Q: An isoleucine flanked by acidic residues sits on a helix of the target, an AAA+ ATPase domain-containing protein. What does the site around it want from a nanobody?

Target: MIEPIADNIIEKISQAAQLYYRLVLLAGPTGAGKTAALQMVHERTKAPLINVNLELSKRMLELTERQRVLQLPRLLAEIVSASASDVVLLDNIEVLFAIALQQDPLRLLQGLSRNTTIVAAWNGTIDKEHLSYATPDHPEYRRYPIKDFVLVSLNSIA

Starting nanobody: QVQLQESGGGLVMTGGSLRLSCAVSGRTVSSYNMAWFRQAPGKEREFVSGMLAKSSFTYSADSVKDRFTISRDKTKNTVYLQMNSLKPEDTAVYYCAAVEGPSGLSVYGPEKYDYWGQGTQVTVSS

A: The nanobody meets that site with CDR2, CDR3 and part of its framework. All structures and outcomes here are computed, and none has been checked by experiment.

Q: What does S56N/Y108F do as a first step?

A: It gives a far better predicted binder, which becomes the current lead. In CDR2, Asn56 keeps a backbone hydrogen bond to target Asp86, and now also bonds to that residue's backbone and rests against it. In CDR3, Phe108 still covers target Asp7, Ile10 and Glu11, but lacks tyrosine's hydrogen bond to Arg44. Either edit could supply the gain.

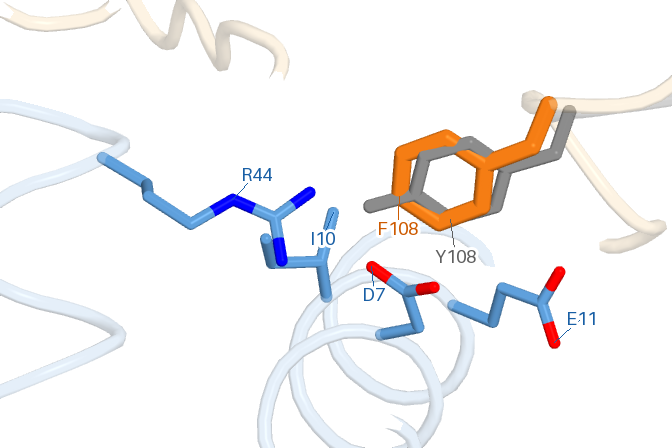
Y108F is shown beside target Asp7, Ile10, Glu11 and Arg44, with the old side chain gray, the new orange and the target blue. Here and below, any dashes link polar atoms that lie close in one sampled model; the description keeps to bonds found in a majority of the models.

Q: And F57K/S103Y/F108Y?

A: That is a far poorer predicted binder, with no reliable placement. CDR2's Phe57 had nestled against target Ile13, Thr45 and Val87, while CDR3's Ser103 only grazed target Gln18. Lysine probably suits that largely nonpolar patch badly, though its effect isn't isolated.

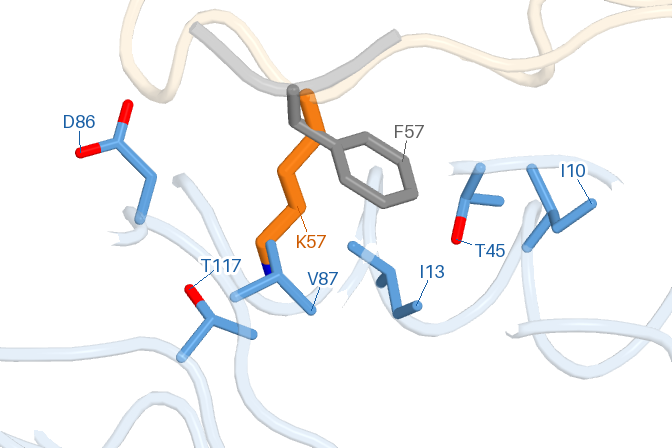
F57K is overlaid on the earlier pose near target Ile13, Thr45 and Val87.

Q: How about L52H/T58W, both in CDR2?

A: The result is a much poorer predicted binder. His52 adds target Ile13 to leucine's contact with Ser14, and Trp58 leans on target Lys46 where threonine brushed Arg44 and Thr45. Binder Asn56 loses its added Asp86 contacts, so perhaps the rings displace the loop.

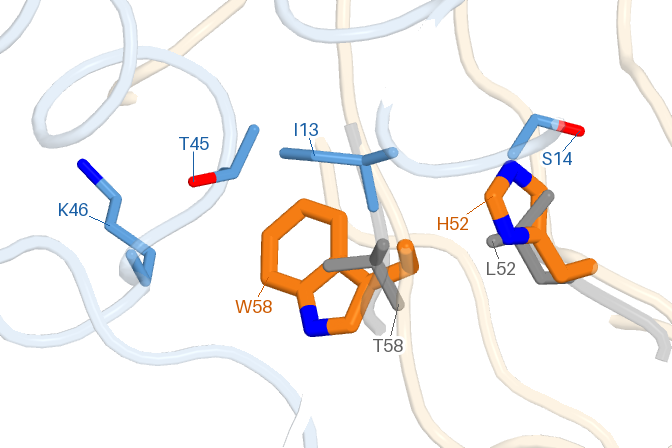
L52H/T58W appears with target Ile13, Ser14, Thr45 and Lys46.

Q: What comes of L52F/F108W?

A: It too is a far poorer predicted binder. Phe52 reaches target Ile13 as well as Ser14, and Trp108 keeps the old packing while hydrogen bonding to target Glu11 and Asp7's backbone. However, binder Pro102 leaves target Gln18, and binder Asn56 loosens again. Extra bulk may spoil the fit elsewhere.

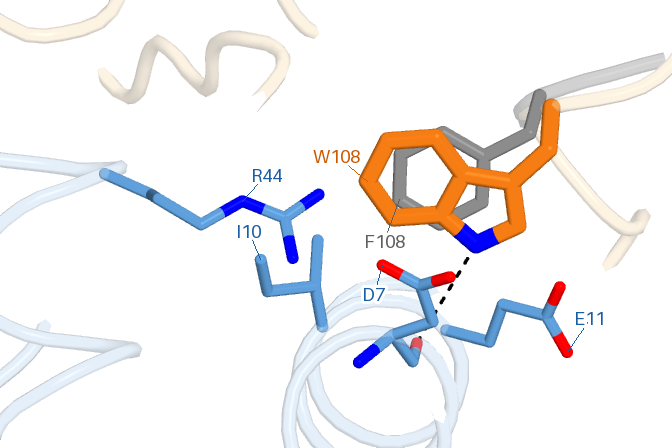
F108W faces target Asp7, Ile10, Glu11 and Arg44.

Q: And F57Y/P102S/S106G?

A: A much poorer predicted binder results, in a shifted pose. Tyr57 leaves the nonpolar patch and merely skims target Asp86. In CDR3, Ser102 loses proline's contact with target Gln18, and Gly106 lacks the hydroxyl that bonded to target Glu11. Framework Lys65 also loses its salt bridge to target Glu43.

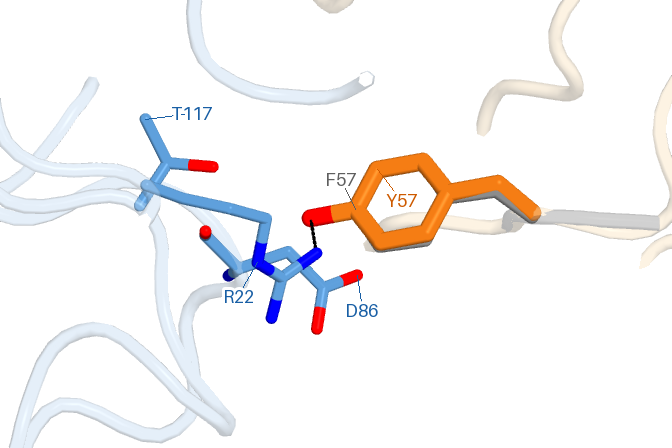
F57Y appears near target Arg22, Asp86 and Thr117, with the old binder overlaid on the new pose.

Q: How does L52K/S55L/V107I fare?

A: Against the current lead, it is a far poorer predicted binder. Lys52 only grazes target Ser14 and Gln18. In CDR2, Leu55 replaces serine's hydrogen bond to target Asp86 with nonpolar contact, plausibly a bad trade beside a carboxylate, and neighbouring Asn56 loosens. CDR3's Ile107, like valine, hardly reaches the target.

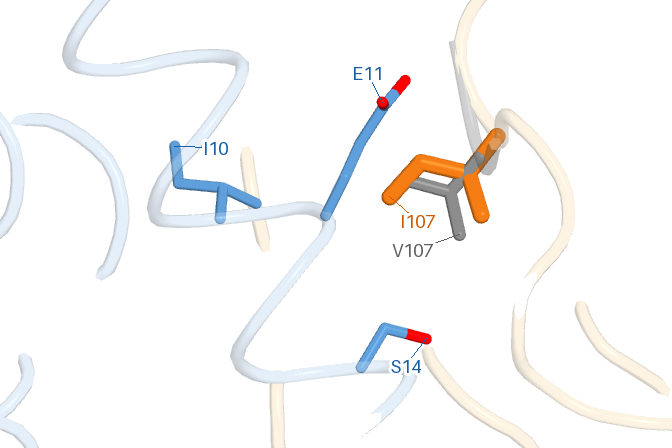
V107I is drawn with target Ile10, Glu11 and Ser14.

Q: What about L52P/S55R/F108L?

A: This is a far poorer predicted binder with no dependable pose. The edits replace the side chains meeting target Ser14, Asp86 and the Ile10 surface. Proline restricts the backbone and leucine lacks a flat ring, but the cause can't be singled out.

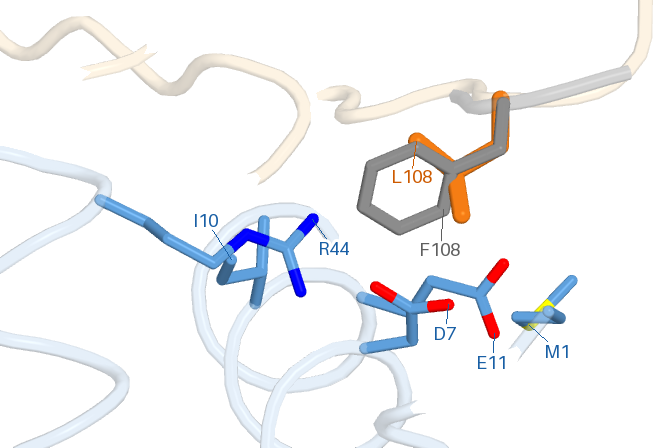
F108L is overlaid on the earlier pose beside target Asp7, Ile10 and Glu11.

Q: And G104K/S106N, in CDR3?

A: It makes a poorer predicted binder. Lys104 brushes only target Gln18, where glycine also skimmed Ser14 and Gln15. Asn106 loses serine's hydrogen bond to target Glu11, suggesting the short hydroxyl fits there better. Binder Asn56's bond to the target backbone also goes.

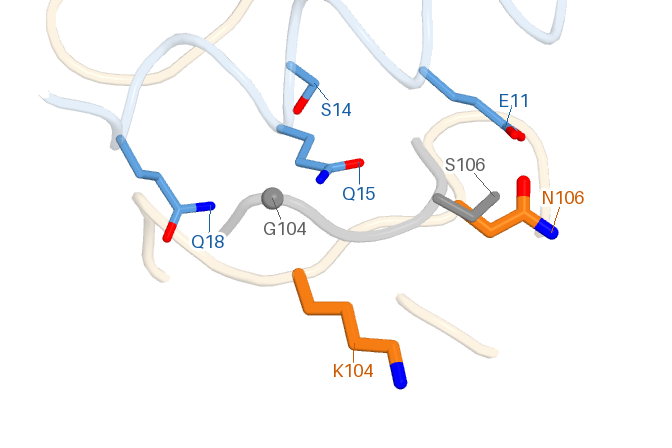
G104K/S106N appears with target Glu11, Ser14, Gln15 and Gln18.

Q: Where does F57Y/Y59F/P102K lead?

A: To a far poorer predicted binder, whose placement is uncertain. In the current lead, CDR2's Tyr59 lies against target Ile10. This step removes its hydroxyl, adds one to binder Phe57 and replaces the proline touching target Gln18. No trustworthy contacts show which matters.

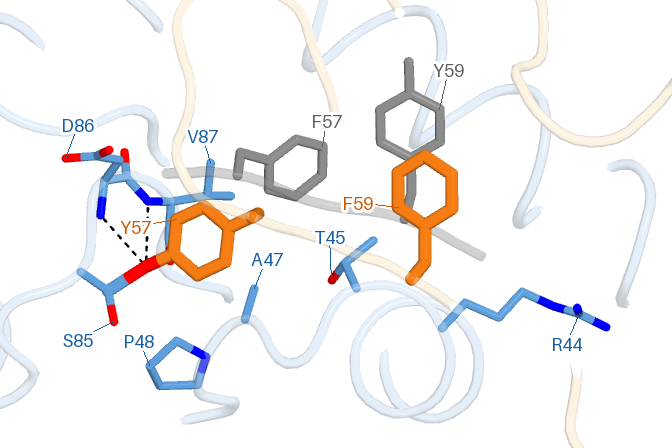
F57Y/Y59F is drawn with target Arg44, Thr45, Asp86 and Val87.

Q: What happens with N33W/F57Y/F108R?

A: Again the design is a much poorer predicted binder without a settled pose. CDR1's Asn33 had scarcely touched target Ser14, whereas both phenylalanines were well packed. Making those two positions more polar may be the cost.

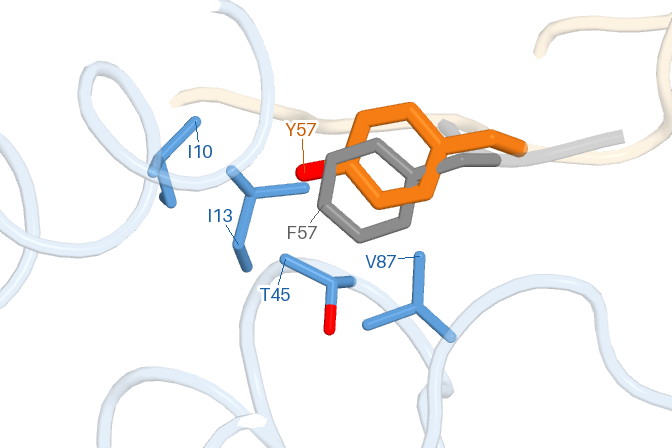
F57Y is overlaid on the earlier pose among target Ile10, Ile13, Thr45 and Val87.

Q: And E100R/V107L?

A: It is about as good a predicted binder, so the current lead stays. CDR3's position 100 makes no lasting contact either way. Leu107 settles against target Ile10, Glu11 and Ser14, which valine only skimmed, and its backbone bonds to Glu11. Binder Phe57 gains target Ile10, but binder Asn56 loses its added contacts. Gains and losses may cancel.

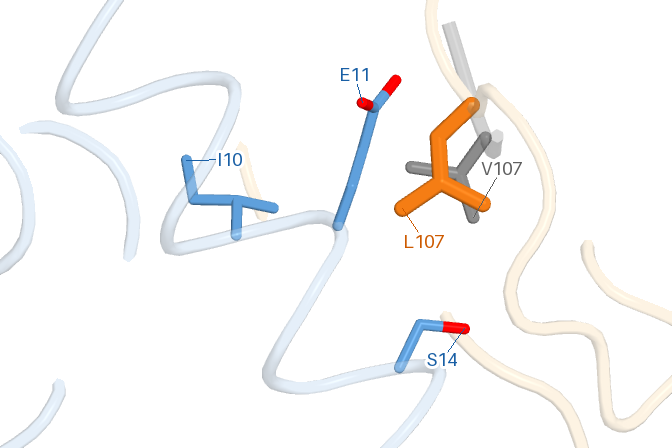
V107L sits beside target Ile10, Glu11 and Ser14.

Q: What does S106T/F108Y give?

A: A far poorer predicted binder. Thr106 touches target Glu11 without serine's hydrogen bond, while Tyr108 keeps the ring's packing and regains the bond to target Arg44. Together with the first step, this suggests phenylalanine is preferred, although neither comparison isolates it.

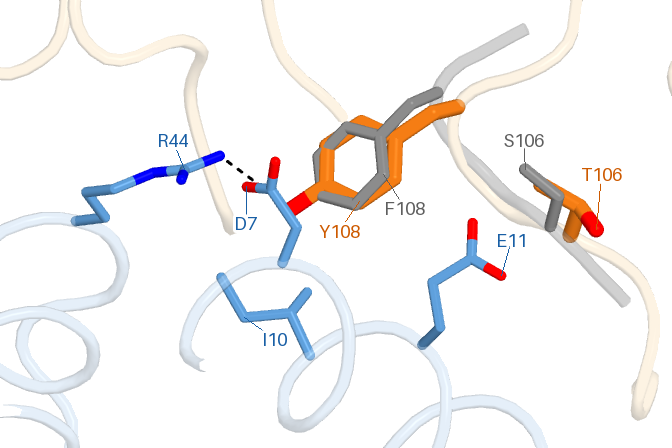
S106T/F108Y appears with target Asp7, Ile10, Glu11 and Arg44.

Q: How about N33I/K54N/V107L?

A: This is a better predicted binder, and all three edits pass into the current lead. Leu107 repeats its packing and backbone bond at target Glu11. Framework Asp62 gains contact with target Met40, while binder Asn56 sheds its added contacts, so those seem dispensable. Ile33 still only grazes target Ser14, and CDR2's position 54 still has no stable partner. The contacts don't clearly explain why this outdoes E100R/V107L.

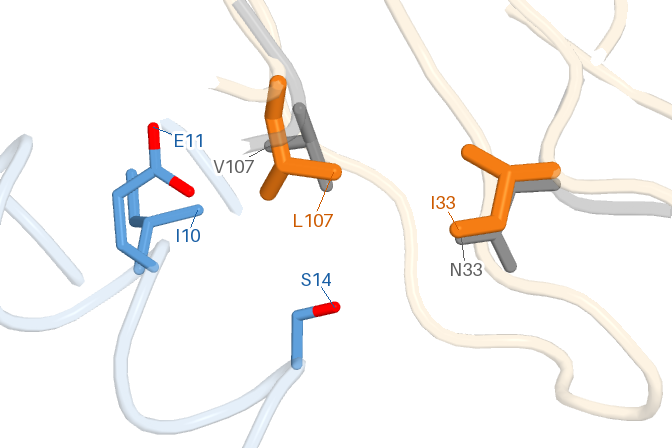
N33I/V107L is shown with target Ile10, Glu11 and Ser14.

Q: And F57I/L107V/F108D on that design?

A: It is a far poorer predicted binder and docks differently. Ile57 moves from the nonpolar patch to target Asn115, Val107 leaves the helix for target Ala84, and Asp108 finds no consistent partner. In the old pose, target Asp7 and Glu11 would probably repel the aspartate.

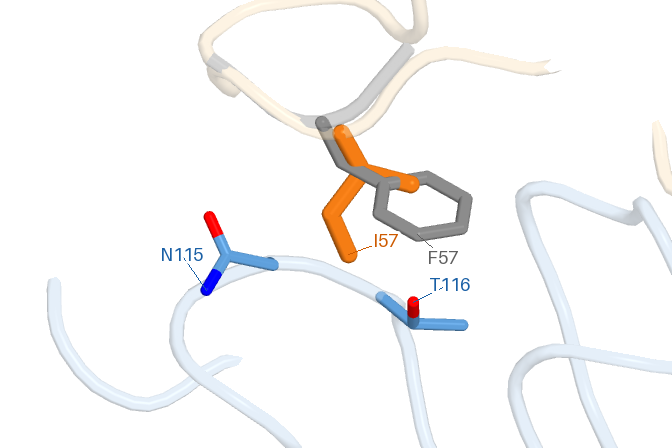
F57I appears near target Asn115 and Thr116, with the old binder overlaid on the new pose.

Q: What about L107W/F108R?

A: The pair yields a much poorer predicted binder that can't be placed reliably. Both old side chains covered target Ile10. Arginine might seem to complement the nearby acids, but this surface may need nonpolar cover more, or tryptophan may be too large.

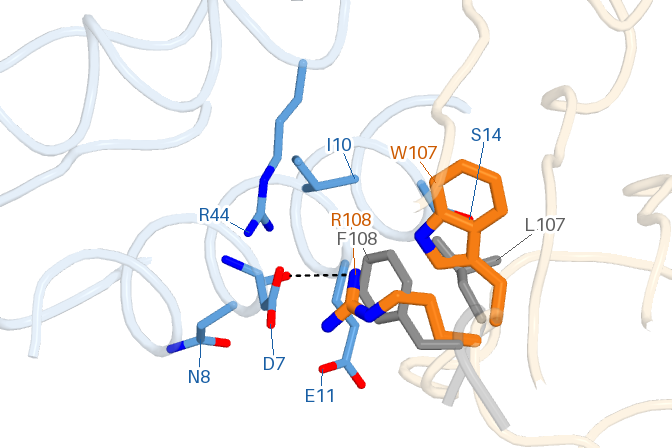
L107W/F108R is drawn with target Asp7, Ile10, Glu11 and Ser14.

Q: And L52G/F57L?

A: That variant is a far poorer predicted binder, also lacking a credible pose. Glycine removes the side chain resting on target Ser14, and leucine replaces the ring against target Ile13, Thr45 and Val87. Both probably leave gaps.

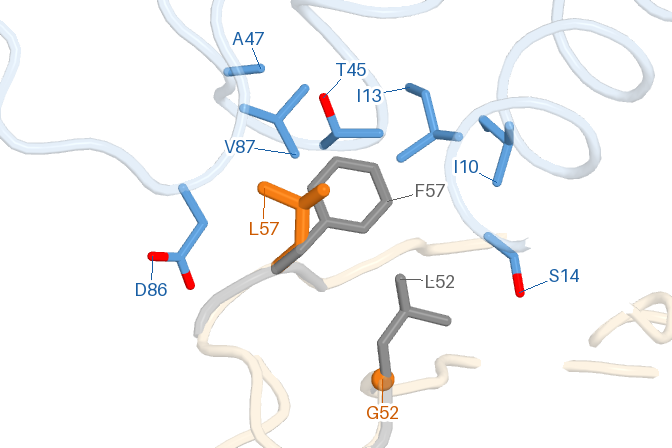
L52G/F57L is overlaid on the earlier pose near target Ile13, Ser14, Thr45 and Val87.

Q: Which design is best overall?

A: The one carrying N33I/K54N/S56N/V107L/Y108F, a far better predicted binder than the start, with a confidently modelled interface.

Its sequence: QVQLQESGGGLVMTGGSLRLSCAVSGRTVSSYIMAWFRQAPGKEREFVSGMLANSNFTYSADSVKDRFTISRDKTKNTVYLQMNSLKPEDTAVYYCAAVEGPSGLSLFGPEKYDYWGQGTQVTVSS

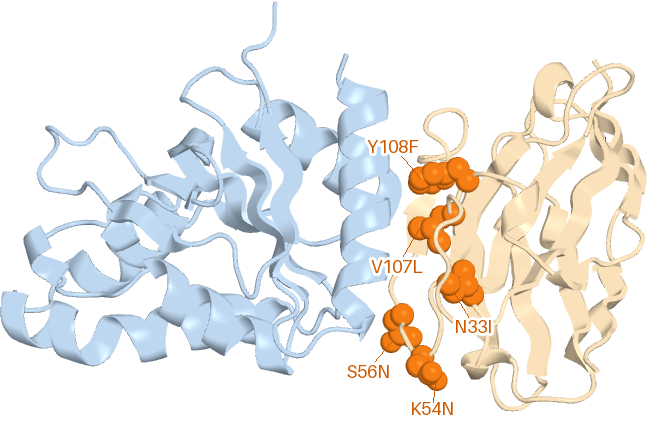
The final complex shows the target pale blue, the binder pale orange and the changed side chains as orange spheres.

Q: So what does this target want?

A: The predictions favor a nonpolar core. Binder Phe57 lies against target Ile13, Thr45 and Val87, binder Tyr59, Leu107 and Phe108 gather around target Ile10, and binder Leu52 rests on target Ser14.

Around that core, the favored design keeps small polar groups: binder Ser55 and Asn56 at target Asp86, and binder Ser106 at target Glu11. The unedited framework adds backbone bonding from Ser60 to target Arg44, and salt bridges from Lys65 and Asp66 to target Glu43 and Lys46 respectively.

The predictions disfavor variants with charges, hydroxyls or different sizes at binder positions 57 and 108, and those replacing Leu52, Ser55 or Ser106. Extra contacts alone don't ensure a better predicted binder. Because every step combines edits, these preferences for individual positions remain inferences.